Editing a nanobody against a bacterial helicase-related protein

The target was a bacterial helicase-related protein, possibly a single domain of it: MIELLTKKHPKEKVLVFSQFADTVRYLERRLKGAGVNAMAAVSGDTSDPTSFAWRFSPGSNNKRDKIKIAEELRVLIATDVLSEGQNLQDGAILVNYDLP

The starting nanobody, numbered sequentially along its chain, was: EVQLVESGGGLVQAGDSLRLSCTASGRTSSIIVMAWFRQAPGKEREFVSVIISVIGLPDYADSVRGRFSISADSAKNTVYLQMNSLKPEDTAVYYCAVELKSEGSLNINLGNLSHWGQGTQVTVSS

Here is the predicted structure of the unmutated complex.
């Protein structure tokens, strides 16, 4: 694990975006294998994407009292399905993971 | 303002190893993405490897997966690319690139990083 990444930004919320669902699933597998537990993947076939937005961004959705710390997400990997109508403002960093 | 200097390139034979270094100076405490790209003569620049600091997970192009390894030494503001089992197809100028965290919300595009080094030549003869 790269020390710079976890020590400097232990609570930074990251939205990782790809237009391809296969990339989202790839990244989900990679992060689970690396031991990242506060993470979820959302694509167009995900039921209830709003619940993931609340777990990722409980402050900005006024859900802090309803989302337990153990349920809160630090990393959300998503296709553009979440860009429509969801509040993800607790996330400080957006990464577009469409590699050339 | 950040400046990047690559080093460690050279001429080697197929099957050899090289380790590239990229040392950053300036606003290095803001670096949140470190990546390697390469460009062979007459070809478009292509992705090689990346570390995204807030995720902590290295990734690689399929053509180098299993042979190349990216790592970083934050105390030295340096990112490394260990290149093993080199092939003539790996011949290229290798570029270090970074993205900095700005104030407020940050939108990072891995296809278009904002800070680049001048490159180091790697030549692999058969």

All structures and outcomes were computed rather than measured, with each effect read from how the predicted interfaces scored against each other.

The first mutant carried Asp59Asn in CDR2. The aspartate had packed against and hydrogen-bonded to the target's Tyr26 and Tyr97, and formed a salt bridge with its Arg30. The mutant scored below the starting design, which remained the reference, meaning the best design so far. The mutant could not be placed on the target with confidence. Asparagine has a similar shape but no charge, so the charge probably mattered.

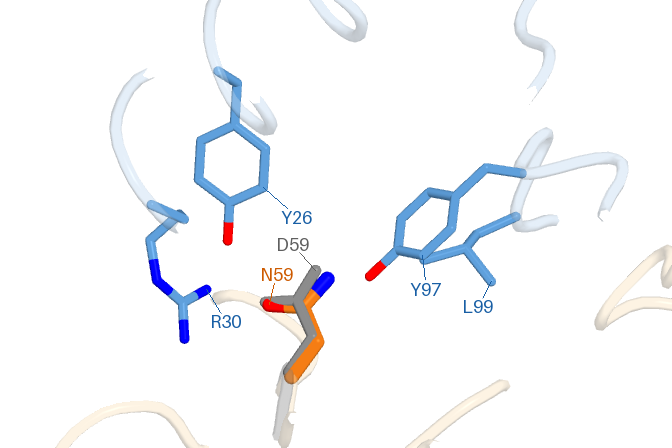
Asp59Asn laid onto the earlier pose, with the old side chain gray, the new one orange and target Tyr26, Arg30, Tyr97 and Leu99 blue. Only one of the repeated predictions is pictured each time, with dashes for its possible hydrogen bonds; the text counts only contacts that most of the models share.

Asp59Gly removed the same side chain from among the target's two tyrosines and Arg30. This was predicted to diminish binding and was dropped. Again no reliable binding arrangement emerged, which suggested that the carboxylate helped anchor CDR2.

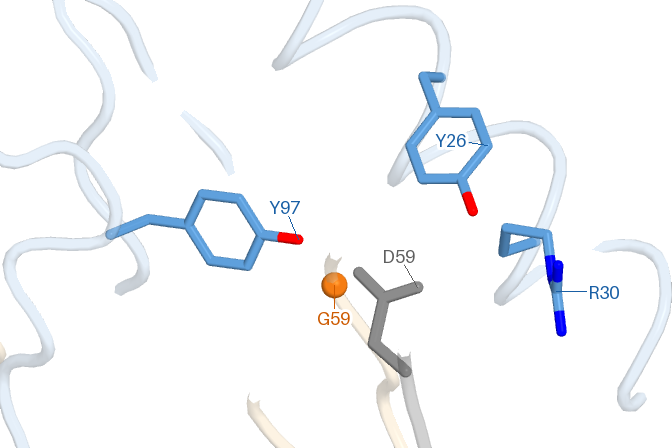
Asp59Gly with target Tyr26, Arg30 and Tyr97.

Lys101Arg changed a CDR3 residue that formed a salt bridge with target Glu12. It was predicted to boost binding and became the reference. Arginine kept the bridge and also lay against target Ile93, while binder Asn107 gained a hydrogen bond to target Asn96. The broad guanidinium group probably let one residue pair with the acid and cover nearby hydrophobic surface.

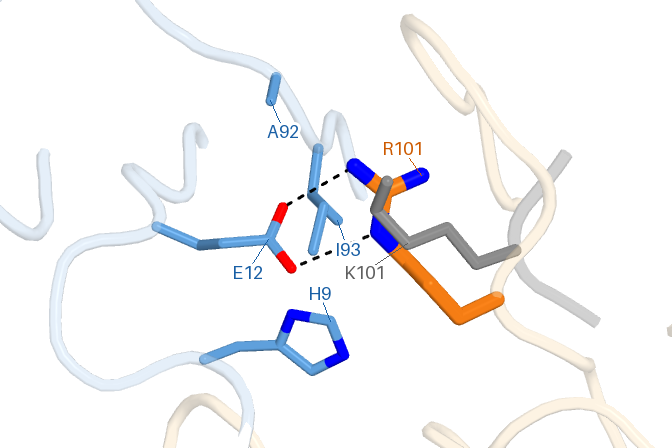
Lys101Arg with target His9, Glu12, Ala92 and Ile93.

Gly104Arg replaced a CDR3 glycine that grazed target Ala92. The mutant was inferior by the score and was set aside. The arginine found no consistent partner, and although binder Asn107 gained contact with target Leu94, binder Arg101 lost target Ile93. The loop may have needed glycine's flexibility here.

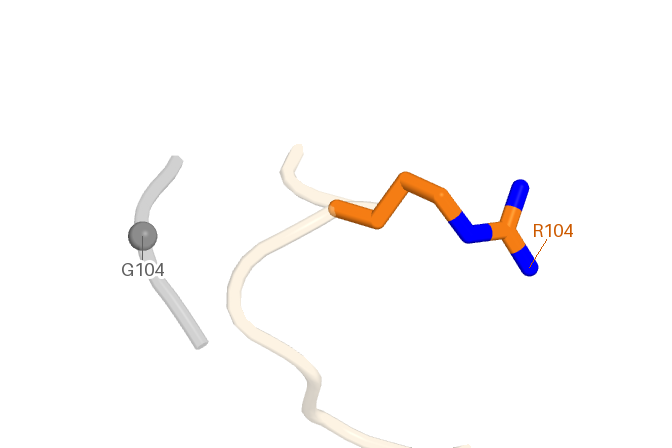
Gly104Arg, with the old binder laid onto the new pose and no target residue close enough to draw.

Ser105Pro and Asn107Gln came together in CDR3. The serine had brushed target Gly91 and Ala92, and the asparagine had hydrogen-bonded to target Asn96. The pair scored above the reference, and both were carried forward. Pro105 only skimmed target Ala92, Gln107 rested on target Leu94, and binder Asn109 took over the bond to Asn96. Proline may have stiffened the loop usefully, but neither edit was tested alone.

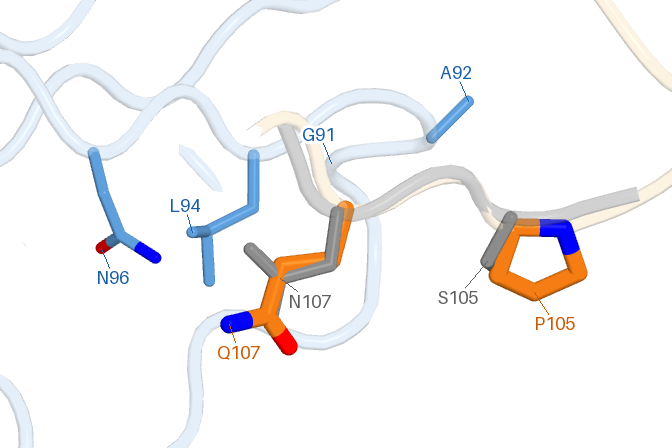
Ser105Pro and Asn107Gln with target Gly91, Ala92, Leu94 and Asn96.

Ile52Phe and Ile55Asn altered two CDR2 isoleucines, the first lying against target Tyr97 and the second against target Val14 and Leu31. The mutant scored far below the reference. Phe52 reached target Val95 as well as Tyr97, but Asn55 made only glancing contacts. The binder shifted, and its Val54 lost a backbone hydrogen bond to target Arg74. A polar amide on a hydrophobic patch was a likely cost, though the bulky ring may have contributed.

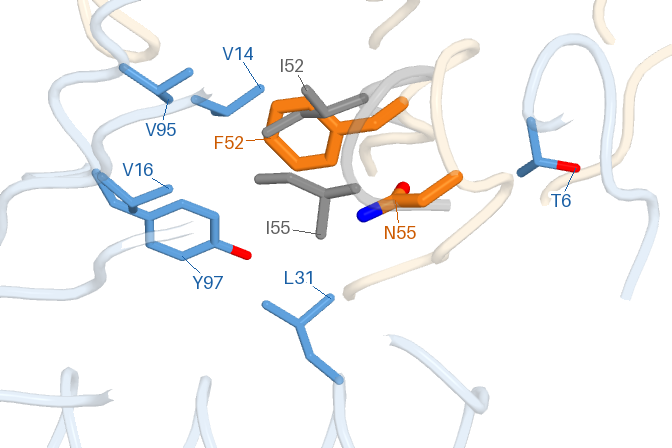
Ile52Phe and Ile55Asn with target Val14, Val16, Leu31, Val95 and Tyr97.

Ile52Val was paired with Asp59Met. Both old residues had touched target Tyr97, and the aspartate had hydrogen-bonded to it and to target Tyr26. The combination was predicted to be strongly deleterious and was dropped. Val52 hardly reached target Val95, and Met59 lay against target Leu27 with neither hydrogen bond. Lost packing and lost polar bonds could both have been responsible.

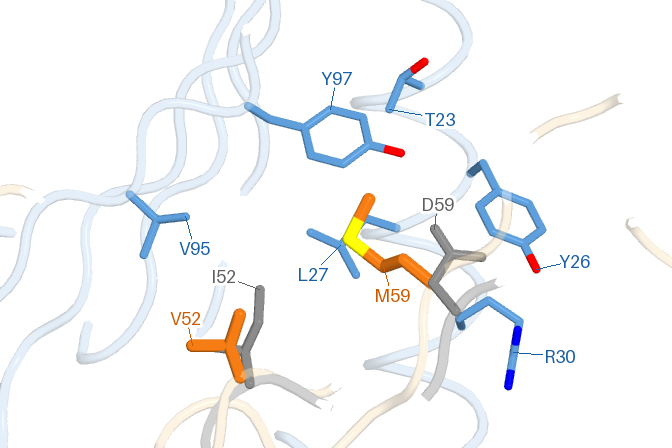
Ile52Val and Asp59Met with target Tyr26, Leu27, Arg30, Val95 and Tyr97.

Ile51Lys and Pro58Ile changed a CDR2 residue with no stable target contact and another that only grazed target Arg30. This mutant was superior by the score and became the reference. Lys51 brushed target Thr6, and the Ile58 backbone hydrogen-bonded to Arg30. Binder Ile55 gained target Val75, binder Leu57 moved from target Arg30 to Tyr97, and binder Leu110 added a backbone hydrogen bond to target Asp98. Since neither new side chain did much directly, the benefit may have come from how the loop settled.

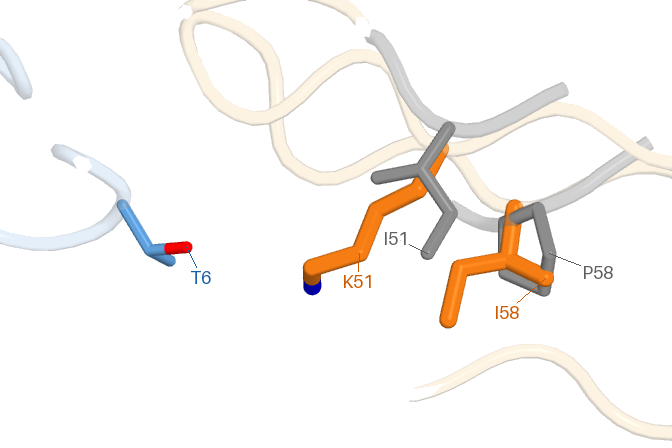
Ile51Lys and Pro58Ile with target Thr6.

Thr28His edited a CDR1 position that had no lasting contact with the target. It was predicted to be neutral and was not kept. The histidine leaned on target Met1, but contact with a presumably mobile chain end may have been worth little.

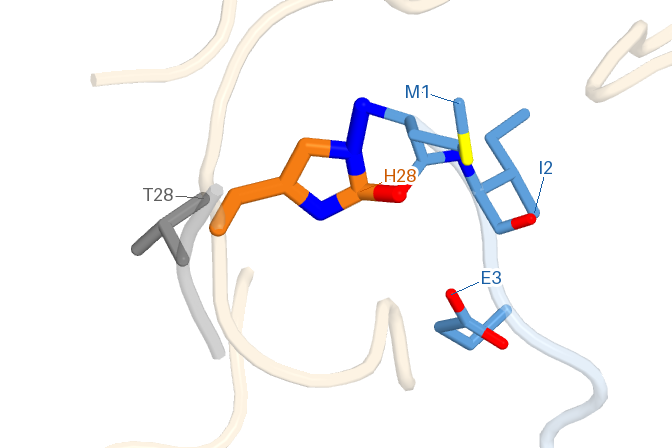
Thr28His with target Met1, Ile2 and Glu3.

Ser30Ala in CDR1 came with Ile52Thr. The serine had skimmed target Glu3 and Leu5, and the isoleucine had rested on target Tyr97. The pair was predicted to diminish binding greatly and was discarded. Neither new residue held a contact, and binder Leu110 and Gly111 lost their backbone hydrogen bonds to target Asp98, although other residues gained packing on target Ile93. Threonine may have been too small and polar for its site, but the two effects could not be separated.

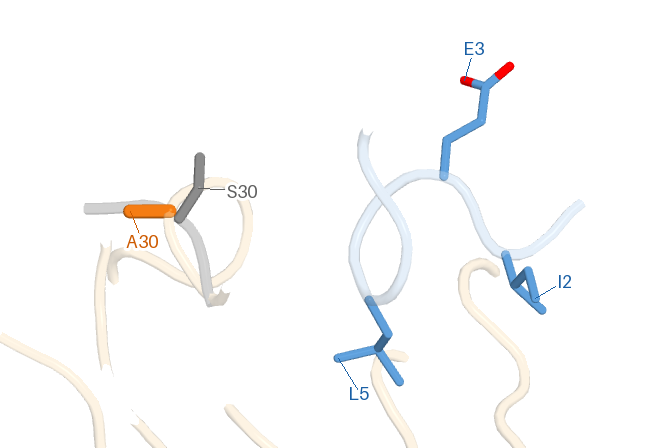
Ser30Ala with target Ile2, Glu3 and Leu5.

Arg27Tyr replaced a CDR1 residue that lacked a regular partner on the target. The mutant scored about level with the reference, which stayed in place. The tyrosine merely grazed target Leu4, probably burying too little surface to matter.

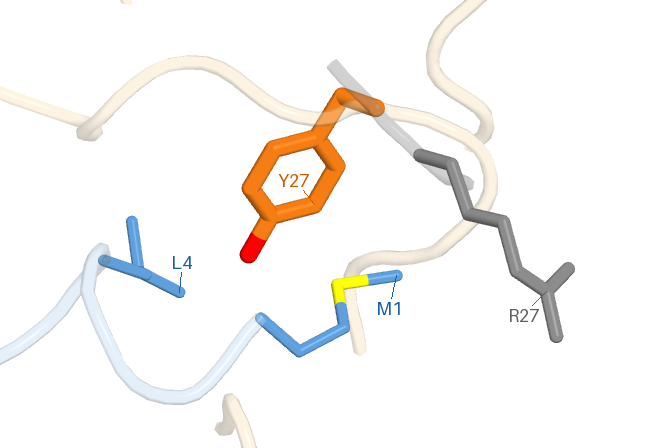
Arg27Tyr with target Met1 and Leu4.

Val54Ile in CDR2 was combined with Leu106Gln in CDR3. The valine had sat against target Val14 with its backbone bonded to target Arg74, and the leucine had paired backbone to backbone with target Ala92 and Leu94. The mutant was predicted to be neutral and was not adopted. All those bonds survived, and Ile54 also reached target Ile93. Position 106 probably tolerated the edit because it bound through its main chain.

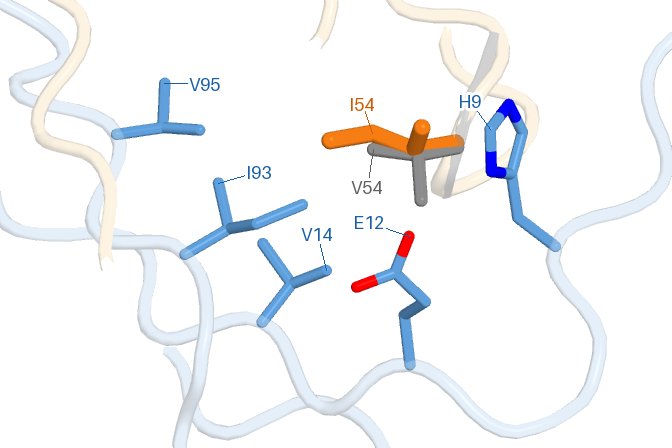
Val54Ile with target His9, Glu12, Val14, Ile93 and Val95.

Ser30Ile and Ile52Tyr replaced the serine near target Glu3 and Leu5 and the isoleucine against target Tyr97. The mutant was inferior by the score and was dropped. Ile30 stayed at the fringe, while Tyr52 covered target Val95 and Tyr97, both of which binder Leu110 lost. The ring seemed to displace existing packing instead of adding to it.

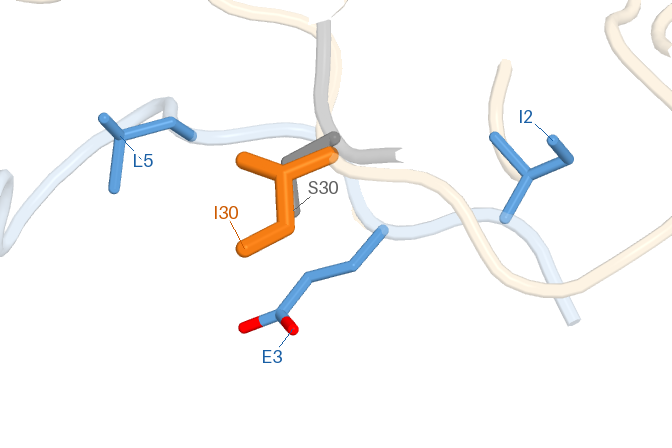
Ser30Ile with target Ile2, Glu3 and Leu5.

Val54Ile appeared again, now with the reversion Gln107Asn. The valine had contacted target Val14 and Arg74, and the glutamine target Leu94. Predicted binding was essentially unchanged, so the reference stood. Ile54 added target His9 and Ile93, and Asn107 kept Leu94 while hydrogen-bonding to target Asn96. The extra contacts brought no evident gain, and either amide seemed acceptable at position 107.

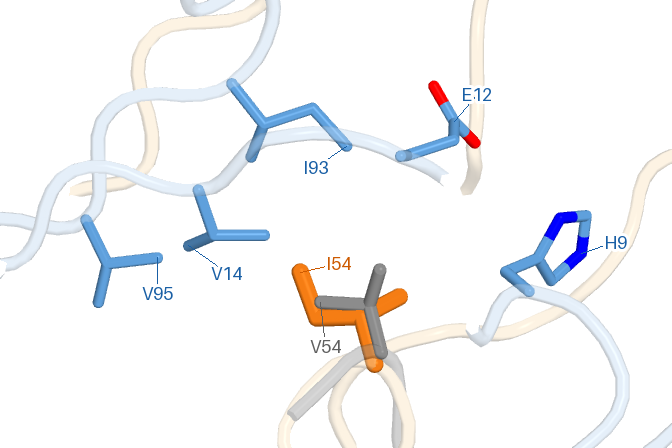
Val54Ile with target His9, Glu12, Val14, Ile93 and Val95.

Ile32His changed a CDR1 residue in only faint contact with target Ile93. It scored far below the reference. The histidine lay against target Leu5, and binder Thr28 and Ser29 engaged target Met1. Meanwhile binder Asp59 lost its salt bridge to target Arg30, binder Ile55 lost target Val75, and binder Phe47 lost target Pro100. Losses so widespread suggested that the isoleucine had supported the shape of the binding loops.

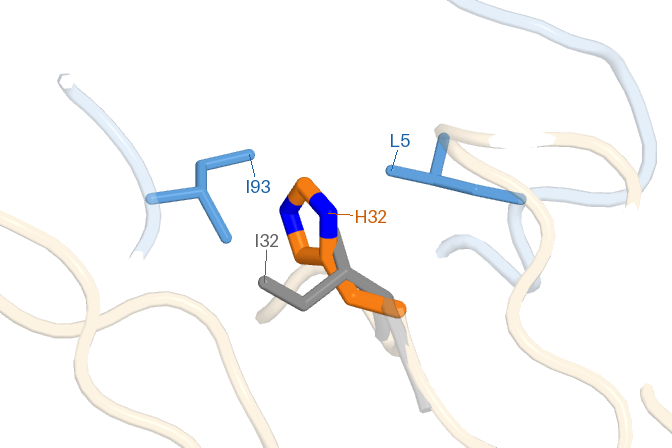
Ile32His with target Leu5 and Ile93.

Ser53Asn and Gly111Ser altered a CDR2 serine that lay against target Thr6 and a CDR3 glycine whose backbone bonded to target Asp98. The pair scored about the same as the reference and was not kept. Asn53 only brushed target His9, whereas Ser111 retained the backbone bond and added packing and another hydrogen bond to Asp98. A small loss and a small gain may have cancelled.

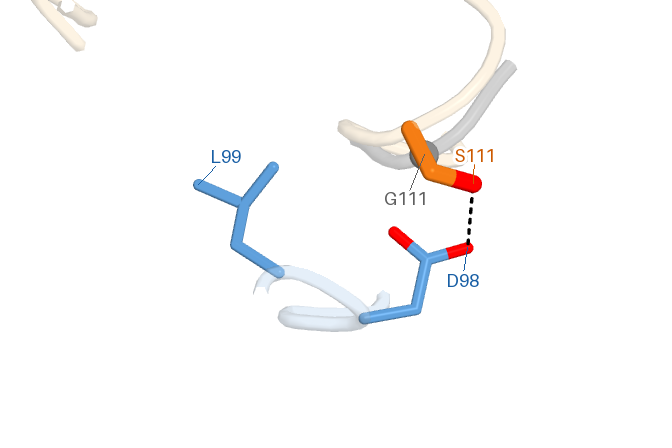
Gly111Ser with target Asp98 and Leu99.

Ile58Pro and Gln107Asn restored two starting residues. The isoleucine's backbone had bonded to target Arg30, and the glutamine had rested on target Leu94. The mutant was predicted to be deleterious and was set aside. Both contacts persisted, but binder Leu57 moved from target Tyr97 back to Arg30, and binder Ile55 lost target Val75. Because Asn107 had been tolerated in another pairing, proline's effect on CDR2 was the likelier cause.

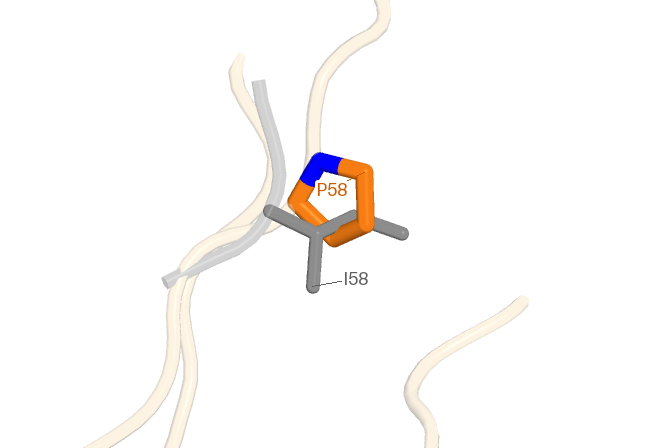
Ile58Pro, with no target residue near enough to draw.

Arg101Trp and Gln107Tyr put two aromatic residues into CDR3. The arginine had bridged to target Glu12 and covered target Ile93, and the glutamine had touched target Leu94. The mutant scored below the reference. Tyr107 kept Leu94, but Trp101 lay against target His9 without a salt bridge, and the backbone bonds from binder Leu110 and Gly111 to target Asp98 disappeared. Losing the charge pair was a plausible part of the cost.

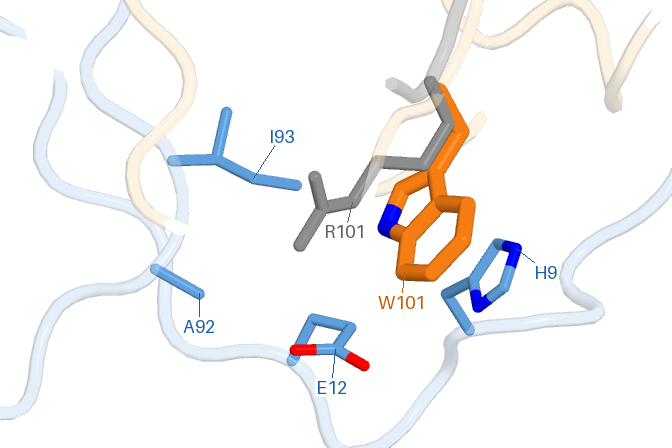
Arg101Trp with target His9, Glu12, Ala92 and Ile93.

Gly26Leu and Arg101Pro replaced a CDR1 glycine with no persistent target contact and the same arginine on target Glu12 and Ile93. They were predicted to diminish binding sharply and were dropped. Neither new residue engaged the target, the binder shifted, and the backbone bonds to target Asp98 were again lost. Proline removed the salt bridge and may have distorted CDR3, though losing the glycine could also have hurt.

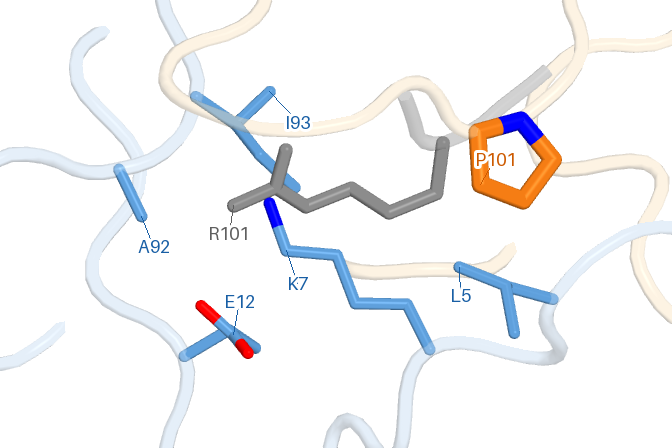
Arg101Pro with target Leu5, Lys7, Glu12, Ala92 and Ile93.

The best design overall carried Ile51Lys, Pro58Ile, Lys101Arg, Ser105Pro and Asn107Gln. It scored far above the starting nanobody, and its interface was predicted with confidence.

Its sequence was: EVQLVESGGGLVQAGDSLRLSCTASGRTSSIIVMAWFRQAPGKEREFVSVKISVIGLIDYADSVRGRFSISADSAKNTVYLQMNSLKPEDTAVYYCAVELRSEGPLQINLGNLSHWGQGTQVTVSS

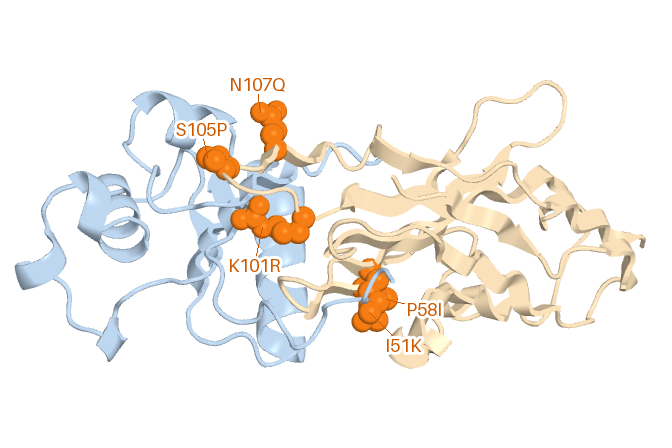
The whole final complex, with the target pale blue, the binder pale orange and the side chains that differ from the start as orange spheres.

The predictions favored a binder whose CDR3 residues 106, 108, 110 and 111 made backbone hydrogen bonds along the target's Ala92 to Asp98 stretch. Hydrophobic side chains backed up this pairing, with binder Ile108 and Leu110 on target Val95 and binder Phe47 on target Leu99 and Pro100. Two charged anchors were preferred: aspartate at binder position 59 for target Tyr26, Arg30 and Tyr97, and arginine at 101 for target Glu12 and Ile93. In CDR2 the models favored aliphatic side chains, namely isoleucine at 52 and 55, valine or isoleucine at 54, and leucine at 57, together covering target Val14, Leu31, Val75 and Tyr97. Binder Lys51 with Ile58, and Pro105 with Gln107, were favored as pairs, possibly for loop shape.

The predictions argued against removing either anchoring charge, or putting histidine at binder position 32 or arginine at 104. Mutants with a smaller or aromatic residue at 52, asparagine at 55 or proline restored at 58 also scored lower, though each carried a second edit. Extra contacts between CDR1 and the target's N-terminus brought no predicted benefit.